The target was a c-type cytochrome from Pseudomonadota, possibly one domain of a larger protein. Its binding site combined a helical surface, bearing both acidic and nonpolar side chains, with neighboring glycine-rich loops. The binder was a 124-residue nanobody.

Target sequence: MRFALGAAVLIVVSGRLLASDADGQAALELGKDVFTSLAEPRCSVCHTLADAGAAGKVGPSLDEQQPTEDDVKLSIMEGGGVMPPYAGILTPEQIDAVAKYVSSVAGKTQ

Starting nanobody sequence: QVQLQESGGGLVQAGGSLRLSCAASEHAFHIKTMGWFRQAPGKEREFVAAIILSDGSTYYADSVKGRFTISRDNAKRTQYLQMSSLKPEDTAVYYCAASLWYTSGDDENWYNYWGQGTQVTVSS

Predicted starting complex, target first:
């Protein structure tokens, strides 16, 4: 009667779609993927963002700055300093997703 | 797109004063920090001064403290660098810069927009 695999309970539902909220969750997961992996160079190597496990120090700490979605989007599109502009490199959907992700998690305790 | 335009550069004698201006165009309401950098020929670009627009906090490189004052006219979206007691070592191209980030100003990697530069020449 005891299933030591009750821990599987927490994992099985991680990617499961459950309604229109699943679309919002998928967009945030895309934004995190852009931040950690899909952008080239990766955002995580230059920026601190605790939710993403990122501790980069070349650019500003996003947890300290707590930028708005529009601030993030503008910065990604136009670049600045050693940050390249990503307009034309990332898709508009990817830019929107990472801007939404960063603005929603920056400065949040976990 | 934010565009920055410097003015007020020129030739001045040592001990003199000069006021630089930097006007920002569209999108200026997103800017959090304004700064000045300078570059002498053959030297790396160096930080001069910064002002955080939300609270007016100012920061200066040690080499200019007490001689230079950064200020801001928010209504005109214009910042100023008042330079006094100028030395030949202050001879450089001066760049206005703007950041979408809050910063104490000394790391140029944080600045998103840069002006074309204005020449300041201090003769002995």
């Amino acid at each position: 009667m005891r299933f030591a695999l009750g821990a599987a309970v927490l994992i099985v539902v991680s990617g499961r779609l459950l309604a229109s909220d699943a679309d919002g969750q998928a967009a945030l997961e895309l934004g995190k993927d852009v931040f950690t992996s899909l952008a080239e160079p990766r955002c995580s190597v230059c920026h601190t963002l605790a939710d993403a496990g990122a501790a980069g120090k070349v650019g500003p700490s996003l947890d300290e700055q707590q930028p708005t979605e529009d601030d993030v989007k503008l910065s990604i599109m136009e670049g600045g300093g050693v940050m390249p502009p990503y307009a034309g490199i990332l898709t508009p959907e990817q830019i929107d997703a990472v801007a939404k992700y960063v603005s929603s998690v920056a400065g949040k305790t976990q | 797109q934010v565009q920055l335009q410097e003015s007020g550069g020129g030739l001045v004698q040592a001990g003199g004063s000069l006021r630089l201006s930097c006007a920002a165009s569209e999108h200026a309401f997103h800017i959090k920090t304004m700064g000045w950098f300078r570059q002498a020929p053959g030297k790396e670009r160096e930080f001069v001064a910064a002002i955080i627009l939300s609270d007016g906090s100012t920061y200066y490189a040690d080499s200019v403290k007490g001689r230079f004052t950064i200020s801001r006219d928010n209504a005109k979206r214009t910042q100023y660098l008042q330079m006094s007691s100028l030395k030949p070592e202050d001879t450089a191209v001066y760049y206005c810069a703007a950041s979408l980030w809050y910063t104490s100003g000394d790391d140029e990697n944080w600045y998103n927009y840069w002006g074309q530069g204005t020449q300041v020449t201090v003769s002995s």

All structures were computed, and every outcome reflects a predicted score for the interface rather than a measurement. Residues were numbered sequentially along each chain, not by an antibody scheme. Each trial made several replacements in the best nanobody so far, termed the template.

In the starting model, the nanobody's CDR1 met the target's D71 and L74 through H30 and K32. CDR3 supplied the other contacts, through residues 100–102 and 109–113.

Trial 1 combined K32W in CDR1 with Y102F and N112R in CDR3. K32 had formed a salt bridge with target D71, Y102 had packed on target Q65 and made a backbone hydrogen bond to it, and N112 had hydrogen-bonded to the target's G79 backbone. The variant was far inferior by the score and had no reliable pose. Tryptophan cannot pair with a carboxylate as lysine does, which may have contributed.

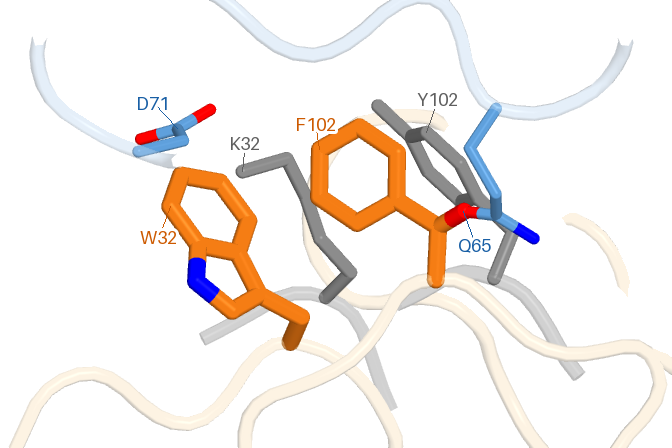
Y102F and K32W are shown with target Q65 and D71, with old side chains in gray, new ones in orange and target residues in blue. Throughout, dashed lines are the polar contacts of just the one model drawn; some don't hold up in repeat predictions, and the text doesn't count them.

Trial 2 made N109Y, W110Y and N112Q in CDR3, where the original residues had contacted the target's V82, G59 and P60, and G79, respectively. By the score, the result was greatly inferior. The model could not place it confidently, perhaps because tyrosine covers less of the glycine–proline surface than tryptophan.

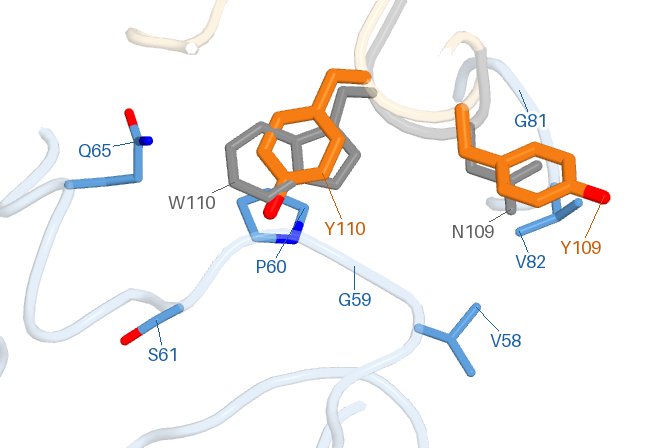
W110Y and N109Y are shown with target residues including G59, P60 and V82.

Trial 3 introduced N109S, Y111F and N112D. N109 had rested on target V82, while Y111, through its backbone, and N112 had hydrogen-bonded to the target's main chain at G81 and G79. This design also scored as far inferior, with an uncertain pose. Aspartate lacks asparagine's side-chain hydrogen-bond donor and adds negative charge near an acidic site, either of which could have mattered.

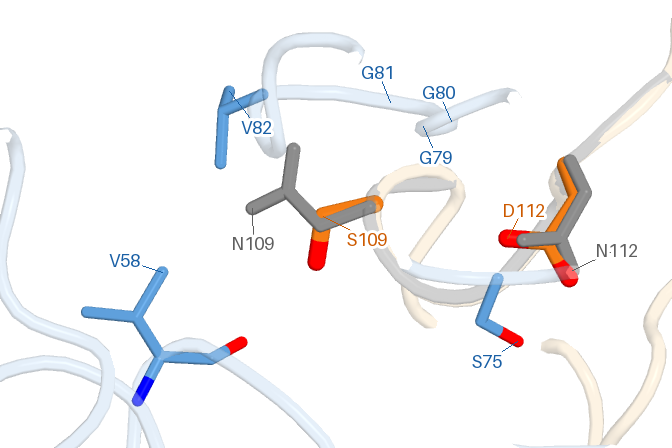
N112D and N109S are overlaid on the template's pose, with target residues including G79 and V82.

Trial 4 paired F29E, at a CDR1 position without steady target contact, with N109G, which removed the side chain lying against target V82. The pair was superior by the score and became the template. E29 made no steady contact, G109 grazed the target's G80, G81 and V82, and N112 gained packing on G80. Glycine may have let CDR3 settle against this loop, although its effect was not separated from that of F29E.

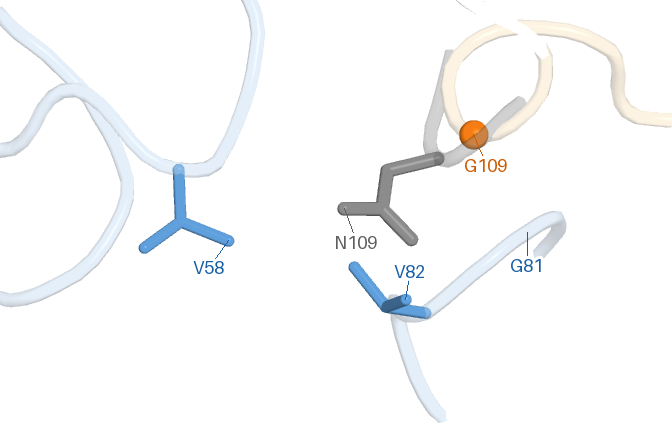
N109G is shown with target V58, G81 and V82.

Trial 5 made K32R, Y102L, Y111N and Y113L. In the template, these nanobody residues had respectively paired with target D71, engaged Q65, brushed G80 and G81, and hydrogen-bonded to E78. The score rated the variant far inferior, and no dependable complex emerged. Arginine preserved the positive charge, but leucine at 113 had no hydroxyl to offer E78, a possible cost.

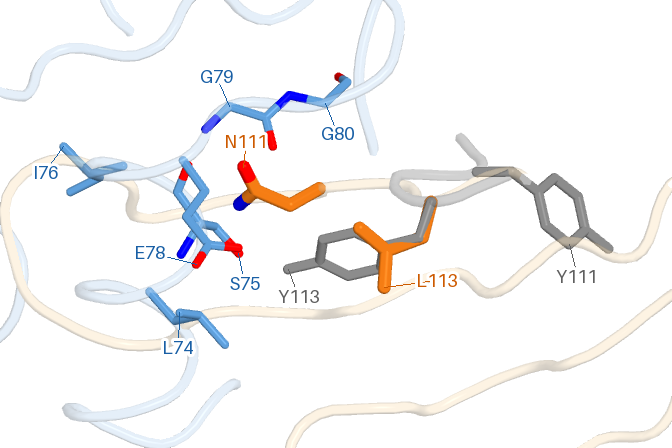
Y113L and Y111N are overlaid on the template's pose, with target residues including E78 and G80.

Trial 6 tested L100V, G109D and W110S. L100 had packed on the target's helix at L74 and S75, G109 had skimmed its G80–V82 loop, and W110 had covered its G59 and P60. The combination was inferior by a wide margin, and its placement was unresolved. Shrinking two nonpolar side chains probably removed much of the buried surface.

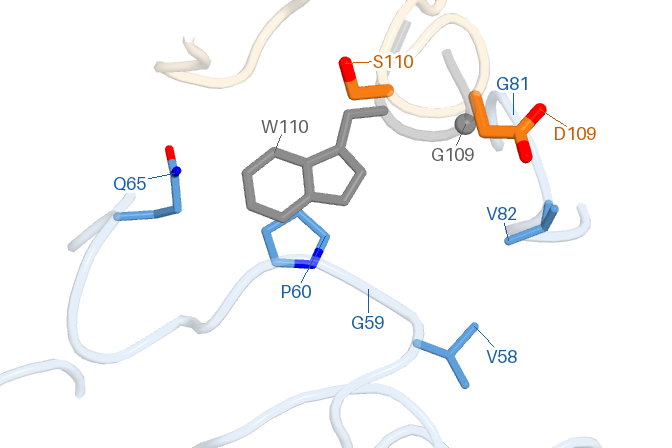
G109D and W110S are shown with target residues including G59, P60 and V82.

Trial 7 altered only CDR1, with H27F and K32N. H27 had leaned on target L74, and K32 had paired with target D71. A far inferior score followed, without a credible pose. Phenylalanine ordinarily suits a leucine neighbor, so losing the charge at 32 seemed the likelier cause.

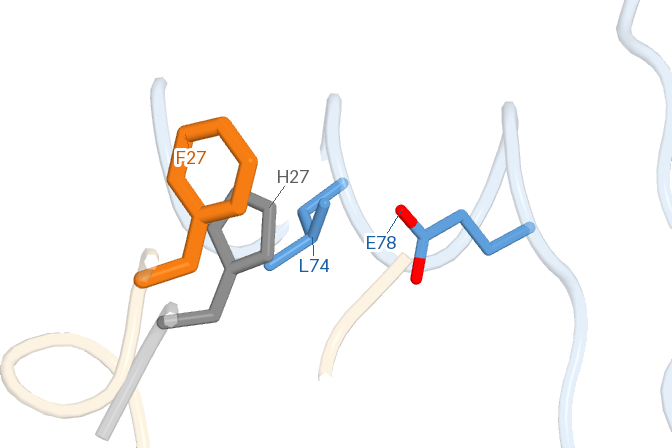
H27F is shown with target L74 and E78.

Trial 8 combined H27V, W101L, N112Q and Y113H. W101 had spanned the target's P60, L62, Q65 and P67, while H27, N112 and Y113 had met its L74, G80 and E78, respectively. The design was much inferior by the score and could not be positioned with confidence. Leucine was plausibly too small to cover the patch beneath the indole ring.

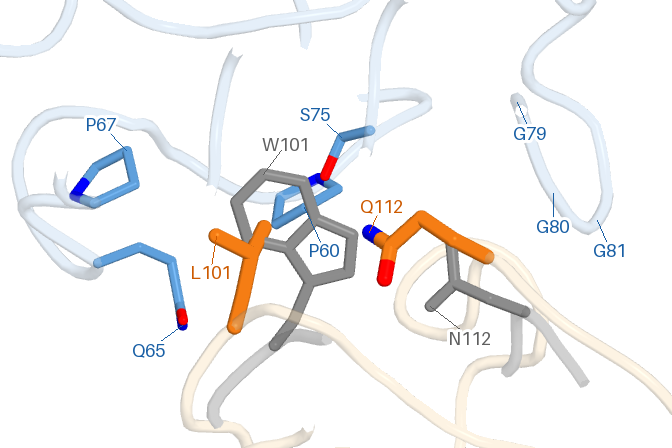
W101L and N112Q are shown with target residues including P60, Q65 and G80.

Trial 9 made L100F, N112Y and Y113I, replacing residues that had packed on target L74 and S75, packed on G80, and hydrogen-bonded to E78. It too was far inferior by the score. No trustworthy contacts were available, but a ring at 112 might have crowded the target's glycine loop, and isoleucine could not supply a side-chain hydrogen bond.

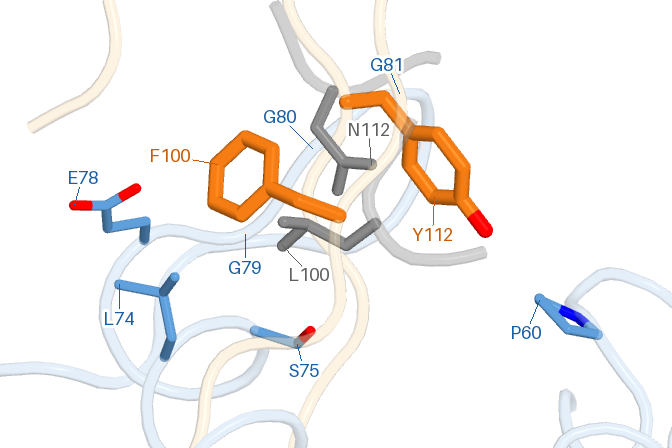
N112Y and L100F are overlaid on the template's pose, with target residues including L74, S75 and G80.

Trial 10 replaced a continuous CDR3 stretch with W110F, Y111L, N112I and Y113W. The original residues had contacted the target's G59, P60, E78, G80 and G81. The score marked the variant as greatly inferior, and the binding geometry was undetermined. Nonpolar side chains at 111 and 112 may have been a poor match for the target's exposed backbone.

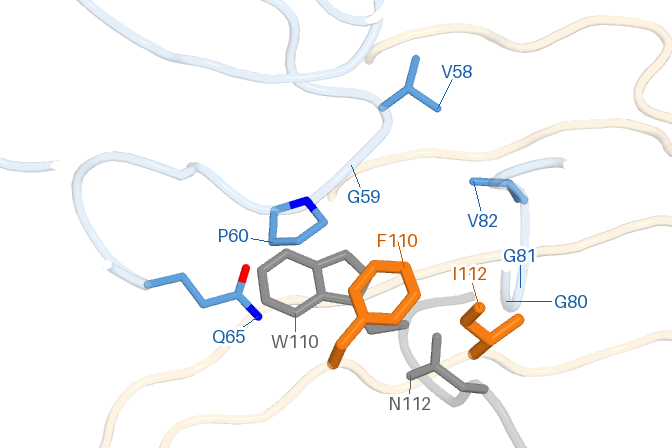
W110F and N112I are shown with target residues including G59, P60 and G80.

Trial 11 paired Y102R, at the contact with target Q65, with Y111I, where tyrosine had only lightly touched target G80 and G81. This pair was far inferior by the score and yielded no firm pose. The slight contacts of Y111 offered little explanation, although a β-branched residue there could have distorted CDR3.

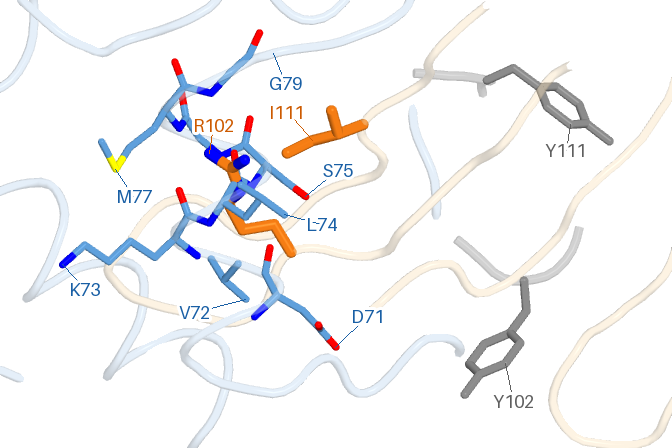
Y102R and Y111I are overlaid on the template's pose, with target residues D71 through G79.

Trial 12 introduced L100F, T103L, S104E and Y111F in CDR3. L100 had lain against target L74 and S75, Y111 had brushed G80 and G81, and T103 and S104 had lacked steady contacts. By the score the variant was superior, and all four replacements entered the template.

F100 and F111 kept their predecessors' partners, L103 just reached target P60, and E104 made no steady contact. W101 lost target P67, but both it and W110 gained packing on target H47, and G109 formed a backbone-to-backbone hydrogen bond with target V82. CDR3 appeared to fit more closely, though no single replacement could be credited. L100F and Y111F were evidently tolerable here, suggesting that their companions had caused the losses in trials 9 and 3.

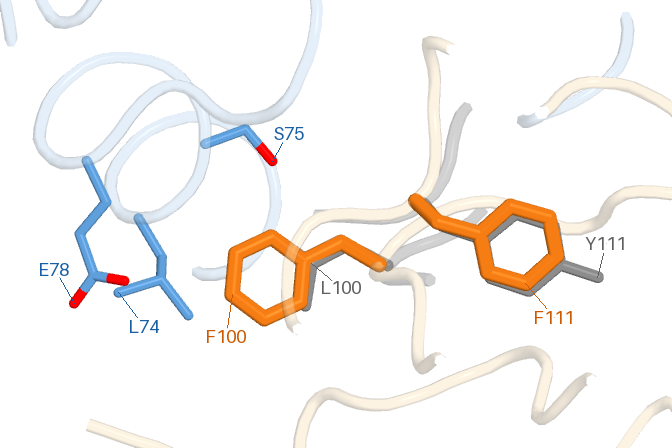
L100F and Y111F are shown with target L74, S75 and E78.

Trial 13 made Y102N, L103R and Y113F at the respective contacts with target Q65, P60 and E78. Against the updated template, it scored as far inferior and lacked a reliable pose. Losing the ring at 102 or the hydroxyl at 113 could have been responsible.

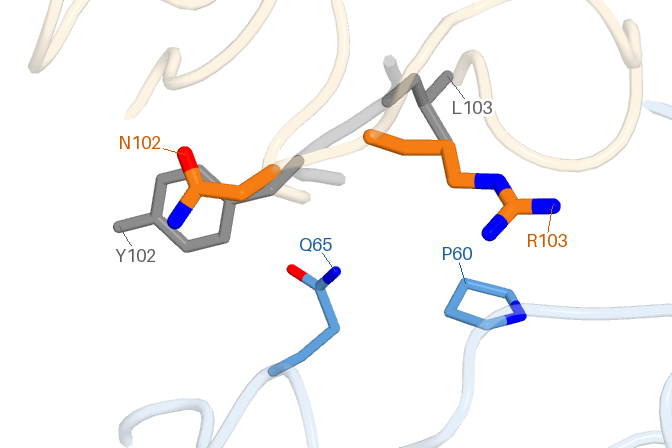
Y102N and L103R are shown with target P60 and Q65.

Trial 14 combined F100M, W101Q, W110M and F111T. F100 had packed on target L74 and S75, W101 on H47, P60, L62 and Q65, and F111 had grazed G80 and G81. W110 had covered the target's H47, V58–P60, V82 and M83 and hydrogen-bonded to the V58 backbone. The outcome was greatly inferior by the score, with no settled complex. Removing four aromatic side chains probably dismantled the main packing surface.

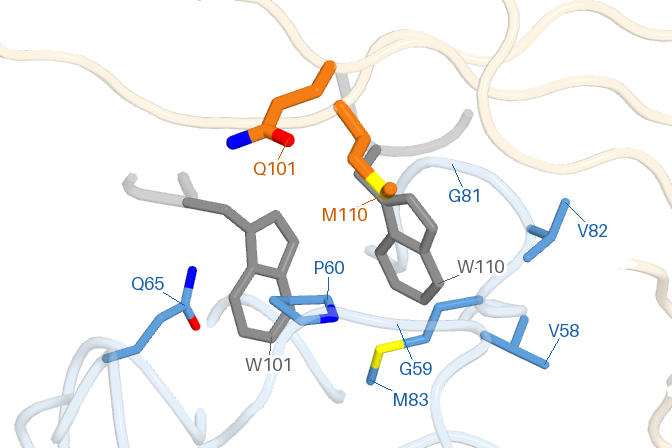
W110M and W101Q are shown with target residues including V58, P60, Q65 and M83.

Trial 15 tested F100D, L103M and Y113F, whose predecessors had met target L74 and S75, P60, and E78, respectively. The variant ranked far inferior by the score, and its orientation was uncertain. A carboxylate against L74 was likely unfavorable, and the hydroxyl available to E78 was again missing.

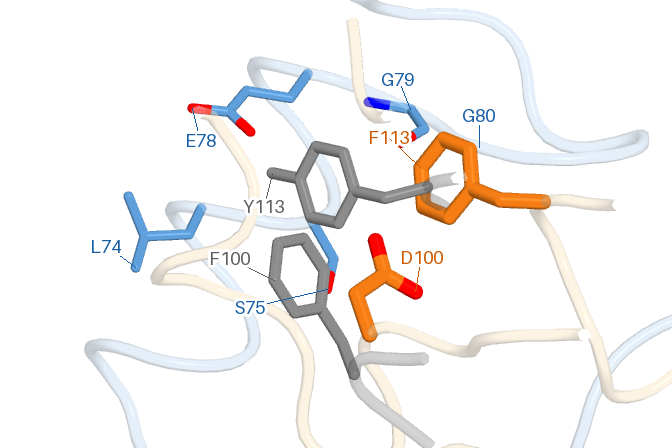
F100D and Y113F are shown with target residues including L74, S75 and E78.

Trial 16 made F100A, L103Q, G109A and F111W. F100 had covered target L74 and S75, G109 had hydrogen-bonded to the V82 backbone, and L103 and F111 had lightly touched P60 and the G80–G81 pair. The design was inferior by the score, so the template stood.

A100 scarcely reached S75, Q103 lost contact, A109 packed on V82 without the hydrogen bond, and W111 remained peripheral. The nanobody's W110 lost packing on target H47 and V58, and its H30 switched hydrogen-bond partner from D71 to E78. Reduced bulk at 100 and an added methyl group at 109 may together have loosened the fit.

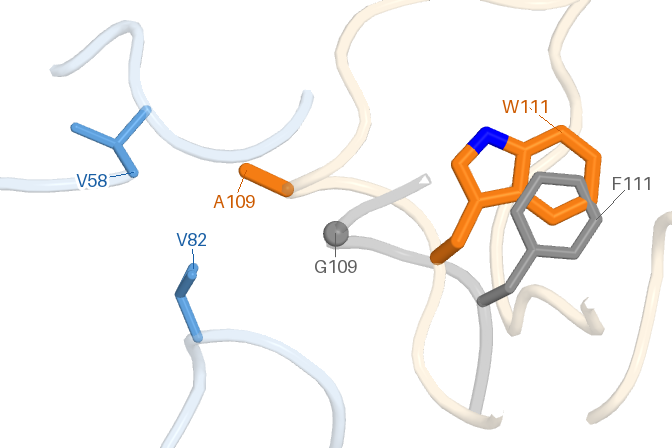
G109A and F111W are shown with target V58 and V82.

Trial 17 introduced F100L, Y102R, F111G and Y113W at the contacts with target L74 and S75, Q65, G80 and G81, and E78, respectively. The score was inferior, and the pose shifted.

L100 kept its packing, R102 retained only the backbone hydrogen bond to Q65, and G111 bonded backbone to backbone with G81. W113 packed on L74 and E78 and still hydrogen-bonded to E78, which the nanobody's Q1 also reached. However, both tryptophan contacts with target H47 and the bond between G109 and target V82 disappeared, probably outweighing the gains. Y102R and Y113W thus did not by themselves preclude a pose.

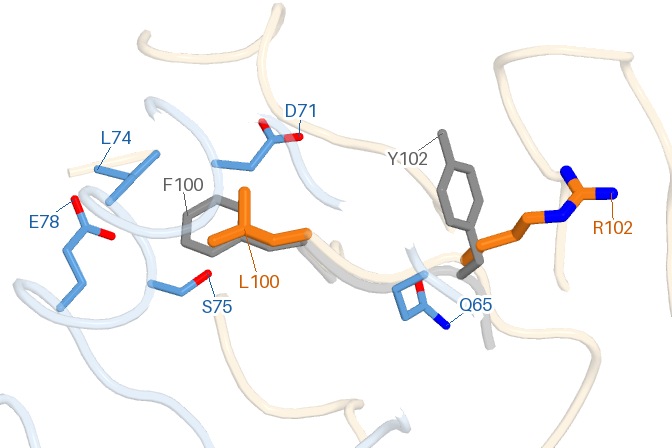
F100L and Y102R are shown with target residues including Q65, L74 and S75.

Trial 18 combined A28S in CDR1 with D106N and F111Y in CDR3. A28 and D106 had made no steady contact, and F111 had only skimmed target G80 and G81. The variant was far superior by the score and became the template.

S28 and N106 stayed clear of the target, Y111 remained a marginal contact, and the nanobody's E29 now lay near target D70, a pairing of like charges. These contacts did not explain the gain. Removing a negative charge opposite an acidic target, or stabilizing the loop conformations, may have helped.

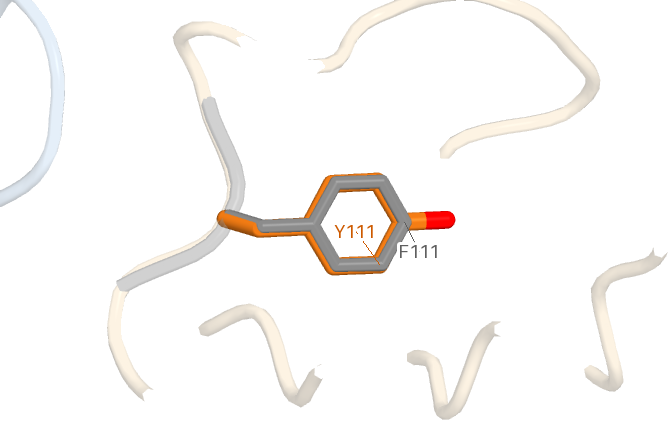
F111Y is shown, with no target residue close enough to be drawn.

The design from trial 18 was the best overall, far superior to the start by the score, with a confidently predicted interface. It carried A28S, F29E, L100F, T103L, S104E, D106N and N109G, with position 111 restored to tyrosine.

Final nanobody sequence: QVQLQESGGGLVQAGGSLRLSCAASEHSEHIKTMGWFRQAPGKEREFVAAIILSDGSTYYADSVKGRFTISRDNAKRTQYLQMSSLKPEDTAVYYCAASFWYLEGNDEGWYNYWGQGTQVTVSS

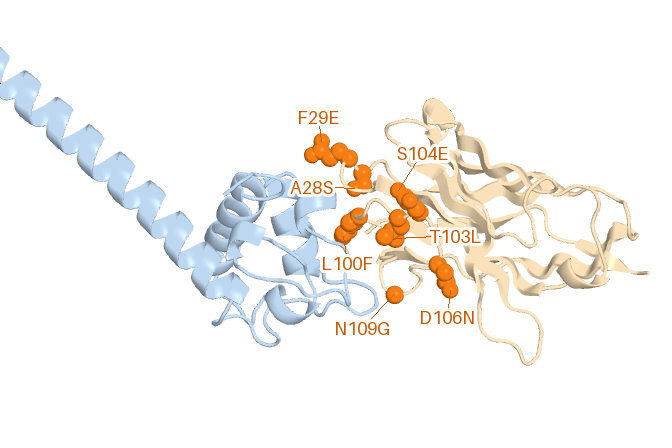
The whole final complex is shown with the target in pale blue, the nanobody in pale orange and side chains differing from the start as orange spheres.

For this target, the predictions favored two nanobody tryptophans, W101 and W110, over the surface around target H47 and P60, and a bulky nonpolar residue at 100 against L74 and S75. They favored H30 and a positively charged K32 facing target D71, Y102 against Q65, and an aromatic hydrogen-bond donor at 113 for E78. Along the target's G79–V82 loop, the preferred residues were glycine at 109 and asparagine at 112, both bonded to its backbone.

Because replacements were always grouped, these preferences remained inferences. Every variant that replaced K32, W101, W110 or N112, or left position 113 without a side-chain donor, lost a confident pose. The predictions therefore argued for avoiding those changes, as well as small or acidic residues at 100.